Mutating a nanobody against Surface antigen

Target, Surface antigen: MTNPNLTNTNNQTSRVNIDPNDHWRSSYATRPYYQEASLDTPDLDYDRDFSKAYELGSRARAEHDRNTQFEDVEGNLKESWEELKAESRLKWEQAKQAIKDAWDRI

Starting nanobody, numbered sequentially along the chain: DVQLQESGGGSVQAGGSLTLSCTASGLNFSYYITGWYRQAPGKERELIATIYRFNITKYKDSVQGRFIITRDNTGDNTKSTVTLQMNRLKPEDTAVYYCNTRRPGGSEQTWGQGTRVTVSS

All structures and effects on binding here come from computer modelling, not measurement.

1. Problem: The binder's Y52 rests against target E83 and L84, its T57 has no steady contact, and its P104 meets target E79. Determine whether binding rises after Y52→D + T57→F + P104→M. Solution: No, it is predicted to fall sharply, and no reliable bound arrangement emerges. Swapping a ring for a negative charge beside E83 may be costly, though any of the mutations could contribute.

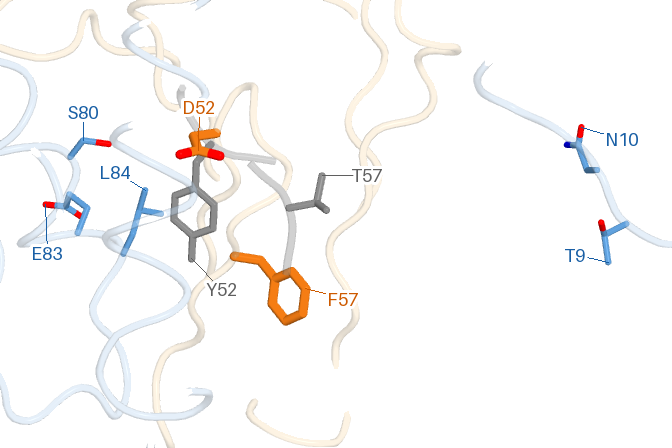
Y52→D + T57→F near target S80, E83 and L84, with old side chains gray, new ones orange and target residues blue. Dashes in these pictures mark polar contacts in a single prediction; the discussion ignores those that don't recur across predictions.

2. Problem: In CDR2, the binder's F54 nestles among target L56, A60, E63, H64 and L77, while P104 in CDR3 touches target E79. Is F54→H + P104→R worth making? Solution: Probably not; a large loss of binding is predicted. The binder's placement becomes uncertain. Histidine may be too small and polar for this partly hydrophobic patch, but its effect is not isolated.

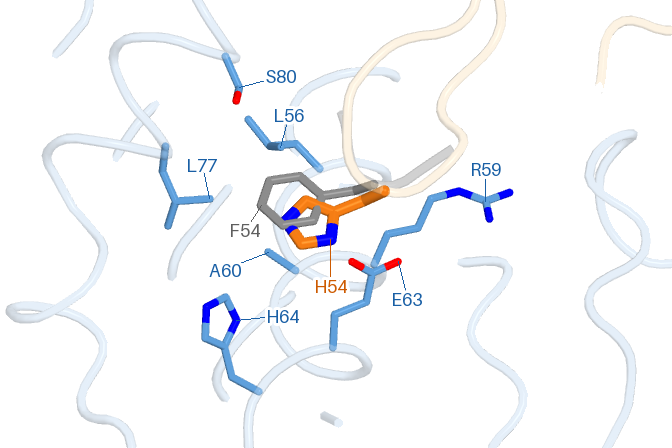
F54→H laid onto the earlier pose, among target L56, A60, E63, H64 and L77.

3. Problem: The binder's I33, in CDR1, leans on target E83. Is the interaction likely to be reinforced by I33→V? Solution: No, it is likely undermined in the prediction, which gives no dependable complex. Valine is just one carbon smaller, suggesting that a close fit matters here.

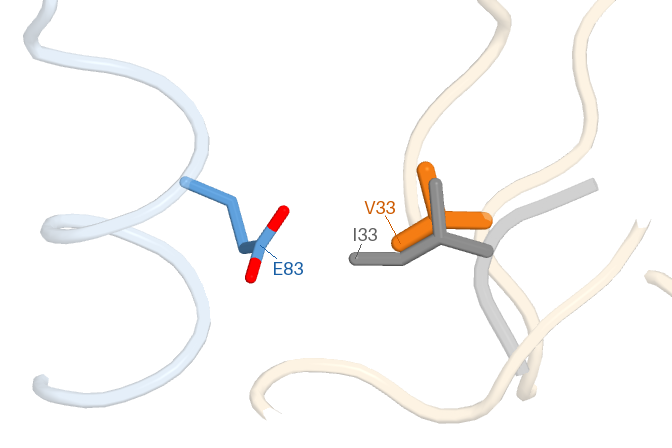
I33→V beside target E83.

4. Problem: The binder's I56 lies against target E55, L56, R59 and L84, and its G105 backbone hydrogen-bonds to target E83. Hypothetically, would I56→E + G105→Y make binding worse or better? Solution: Much worse, by prediction, with no trustworthy pose. A charge next to the target's leucines is a plausible cause, although the bulky tyrosine may share the blame.

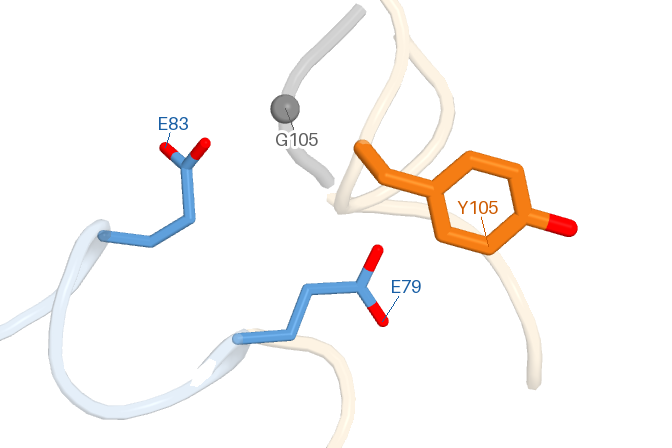
G105→Y laid onto the earlier pose, near target E79 and E83.

5. Problem: The binder's F54 and I56 flank target L56, and its P104 touches target E79. Determine whether binding rises after F54→L + I56→L + P104→D. Solution: No, predicted binding drops steeply, and the docking is unresolved. Leucines keep the hydrophobic character but alter the shape, and aspartate could repel E79; either might explain the loss.

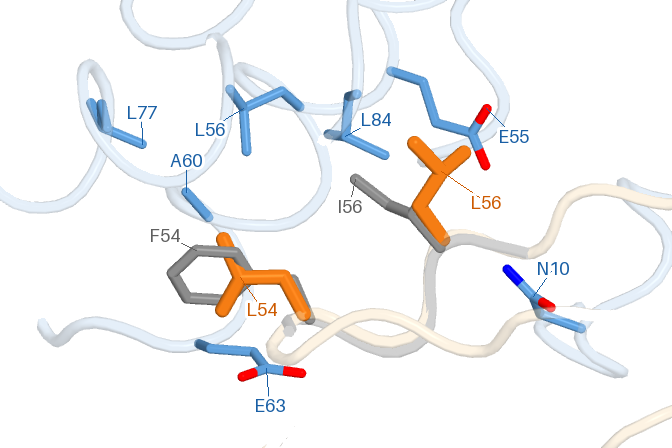
F54→L + I56→L laid onto the earlier pose, near target L56, L77 and L84.

6. Problem: The binder's R103, in CDR3, makes no lasting contact with the target. Is R103→E worth making? Solution: Probably not; binding is predicted to fall, and the model cannot place the binder with confidence. Contacts do not explain this. Perhaps reversing the charge disfavors the approach to an acidic helix.

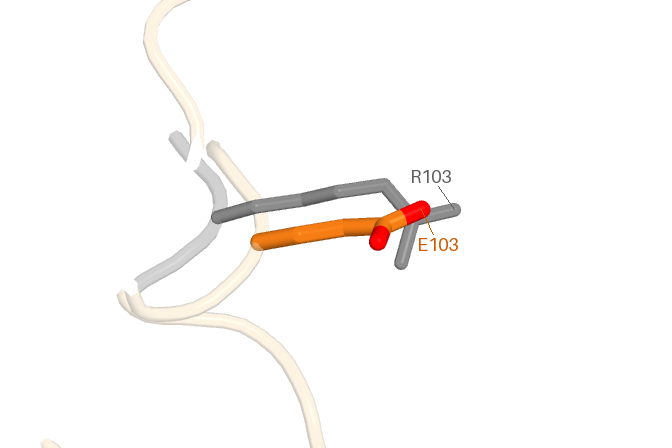
R103→E, with no target residue close enough to draw.

7. Problem: The binder's I56 touches target E55, L56, R59 and L84, its R102 forms a salt bridge with target E83, and its G105 backbone bonds to that same glutamate. Is the interaction likely to be reinforced by I56→T + R102→Y + G105→L? Solution: No, it is predicted to be badly undermined, leaving no credible pose. Tyrosine cannot form the salt bridge and threonine offers less hydrophobic surface, though neither is tested alone.

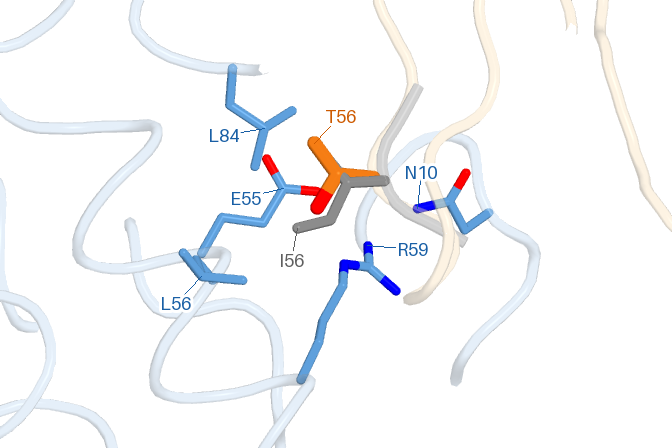
I56→T laid onto the earlier pose, near target E55, L56, R59 and L84.

8. Problem: Consider again the binder's I56, by the target's leucines, and R102 and G105, which hold target E83. Hypothetically, would I56→L + R102→L + G105→S make binding worse or better? Solution: Far worse, the model predicts, with no settled complex. As in trial 7, the charge pairing with E83 is removed, a possible common cause, but the other positions change both times too.

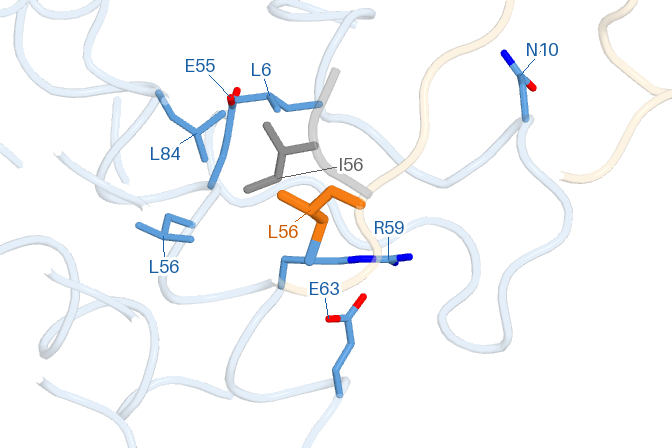
I56→L near target E55, L56, R59 and L84.

9. Problem: The binder's Y52 covers target E83 and L84, and its G105 backbone bonds to E83. Determine whether binding rises after Y52→S + G105→D. Solution: No, computed binding falls heavily, and the pose is uncertain. Serine lacks the ring's surface, while aspartate brings like charges together; both could hurt.

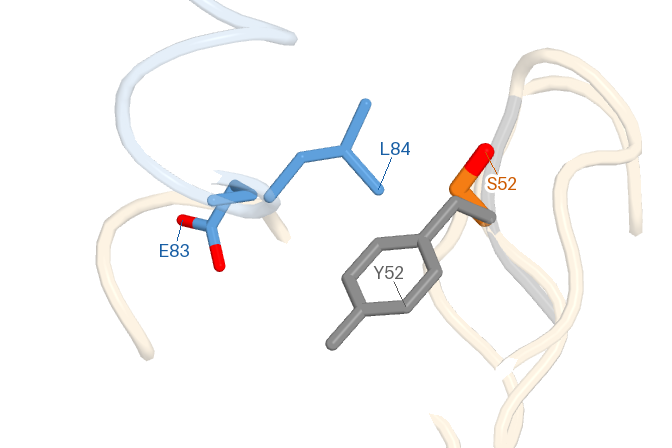
Y52→S laid onto the earlier pose, beside target E83 and L84.

10. Problem: The best design so far is still the starting one, whose F54 contacts target L56, A60, E63, H64 and L77. Is F54→Y worth making? Solution: Probably, yes; a large gain in binding is predicted. Y54 keeps those neighbors and also reaches target R59. The ring presumably preserves the hydrophobic fit while the hydroxyl suits the polar surroundings, although no hydrogen bond from it is seen. This becomes the best design so far.

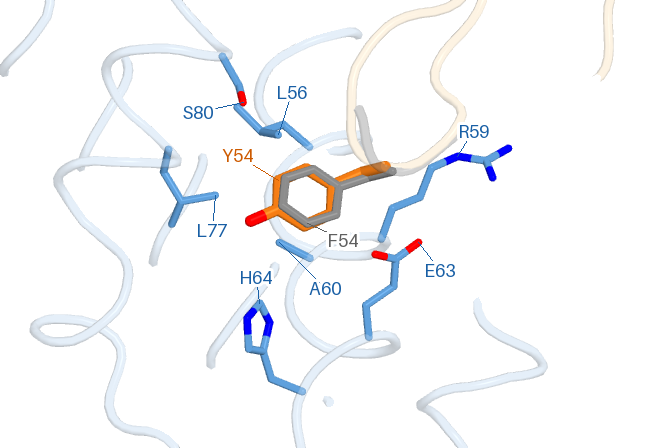
F54→Y among target L56, R59, A60, E63, H64 and L77.

11. Problem: In the design carrying Y54, the binder's I33 sits against target E83. Is the interaction likely to be reinforced by I33→H? Solution: No, the model expects it to be severely undermined. H33 still touches E83, so contacts alone do not explain the loss. Together with trial 3, this suggests that isoleucine's particular size and shape matter.

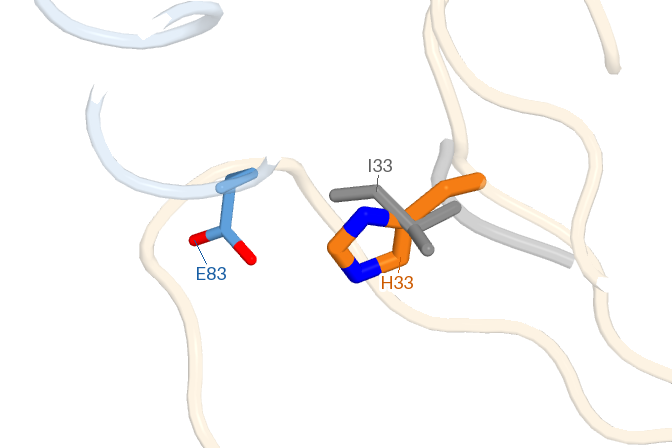
I33→H beside target E83.

12. Problem: The binder's Y52 touches target E83 and L84, its N55 grazes target R59 and E63, and its I56 meets target E55, L56, R59 and L84. Hypothetically, would Y52→F + N55→S + I56→K make binding worse or better? Solution: Much worse, as modelled, with no convincing placement. Lysine may sit poorly beside the leucines and R59, though the lost hydroxyl or amide could also count.

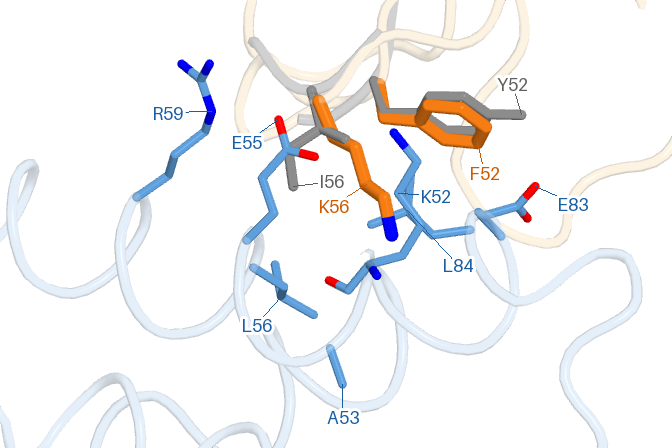
I56→K + Y52→F laid onto the earlier pose, near target L56, R59, E83 and L84.

13. Problem: The binder's Y52 lies on target E83 and L84, its T57 backbone now hydrogen-bonds to target K52, and its R102 pairs with target E83. Determine whether binding rises after Y52→M + T57→E + R102→T. Solution: No, a steep fall is predicted. The binder shifts and engages the target's N-terminal stretch: M52 adds L6 to its contacts, E57 forms a salt bridge with R15, and T102 hydrogen-bonds to N3. The binder's K58 lets go of target K52 and L84. These new contacts apparently cannot replace the original grip on the helices.

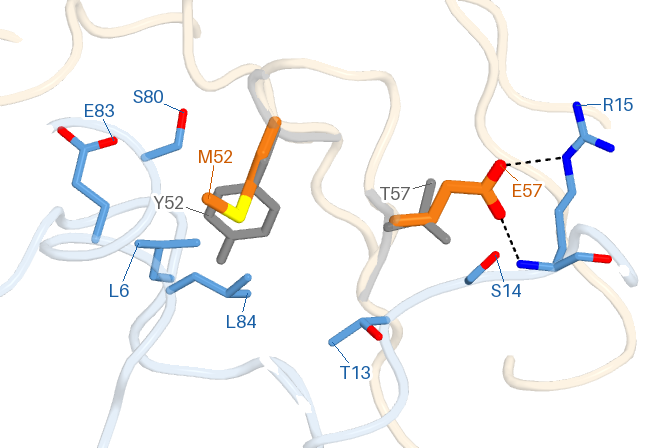
Y52→M + T57→E with the old binder laid onto the new pose, near target L6, R15, E83 and L84.

14. Problem: The binder's Y31 and Q109 have no steady target contacts, and its G105 backbone bonds to target E83. Is Y31→N + G105→L + Q109→S worth making? Solution: Probably, yes; a gain in binding is predicted. L105 keeps the backbone bond and lies along target E79, E82 and E83, while N31 and S109 stay out of contact. The binder's R53 gains a salt bridge to target E79 and a hydrogen bond to the target's N76 backbone, though T57 and K58 lose target K52. Leucine covering the glutamates' carbon stems is a plausible but unisolated cause; it also appeared in trial 7, with different companions. All three mutations join the best design so far.

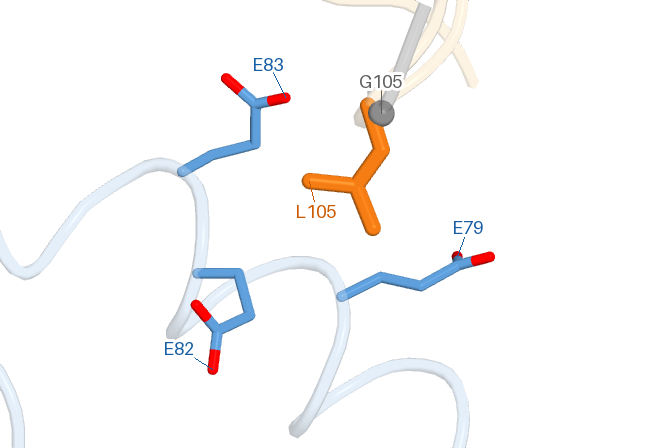
G105→L beside target E79, E82 and E83.

15. Problem: The binder's R53 now touches target N76, bonds to its backbone and pairs with target E79. Is the interaction likely to be reinforced by R53→Y? Solution: No, it is likely to be greatly undermined, and the prediction yields no firm pose. Arginine's charge and flexible reach seem to matter here, and tyrosine supplies neither.

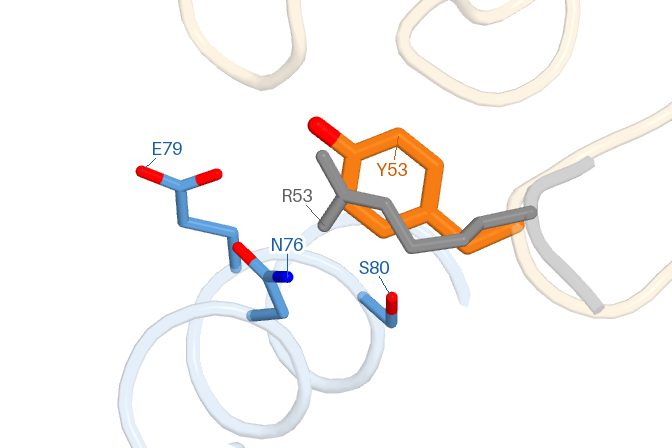
R53→Y near target N76, E79 and S80.

16. Problem: The binder's F29 has no consistent target contact, and its N55 backbone hydrogen-bonds to target R59. Hypothetically, would F29→L + N55→H make binding worse or better? Solution: Better, by prediction. H55 retains the backbone bond and adds a hydrogen bond to target E63, the binder's R53 gains one to target S80, and L29 makes no steady contact. Histidine's reach to E63 may explain the gain, though an indirect effect of L29 remains possible. Both mutations are kept.

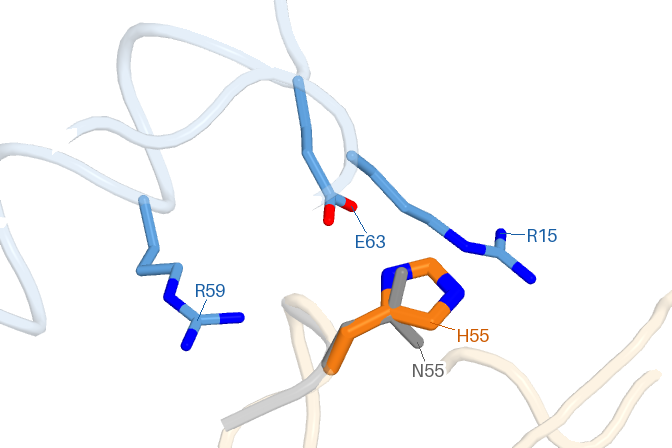
N55→H near target R15, R59 and E63.

The best design overall carries F29→L + Y31→N + F54→Y + N55→H + G105→L + Q109→S. Its modelled interface is confident, and it is predicted to bind far better than the start.

Final sequence: DVQLQESGGGSVQAGGSLTLSCTASGLNLSNYITGWYRQAPGKERELIATIYRYHITKYKDSVQGRFIITRDNTGDNTKSTVTLQMNRLKPEDTAVYYCNTRRPLGSESTWGQGTRVTVSS

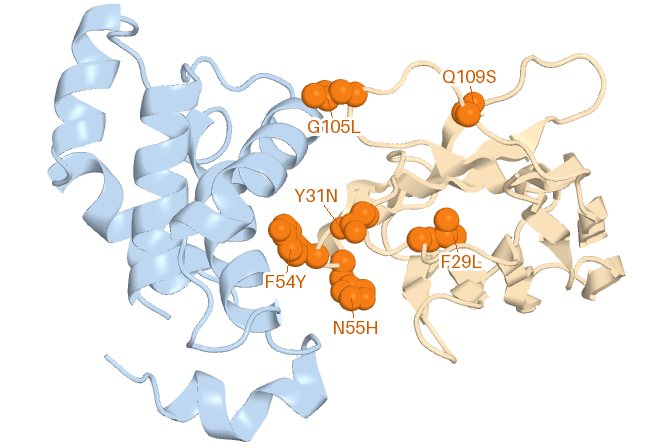
The final complex, with the target pale blue, the binder pale orange and side chains that differ from the start as orange spheres.

What does this target want? The predictions favor a CDR2 that sets tyrosine at binder position 54 against target L56, R59, A60, E63, H64 and L77, the only gain traced to a single mutation. Beside it, they favor a hydrogen-bonding side chain such as H55 toward target E63, with hydrophobic I56, aromatic Y52 and hydrogen-bonding K58 around target L84. The target's acidic helix suits the binder's R53 opposite E79 and R102 opposite E83, with I33, P104 and L105 providing nonpolar cover.

The predictions argue against shrinking I33 or making it polar, giving up R53, and adding negative charge to CDR3, even at the noncontacting position 103. Replacing Y52, I56, P104 or R102 also looks risky, although those losses all come from combined mutations.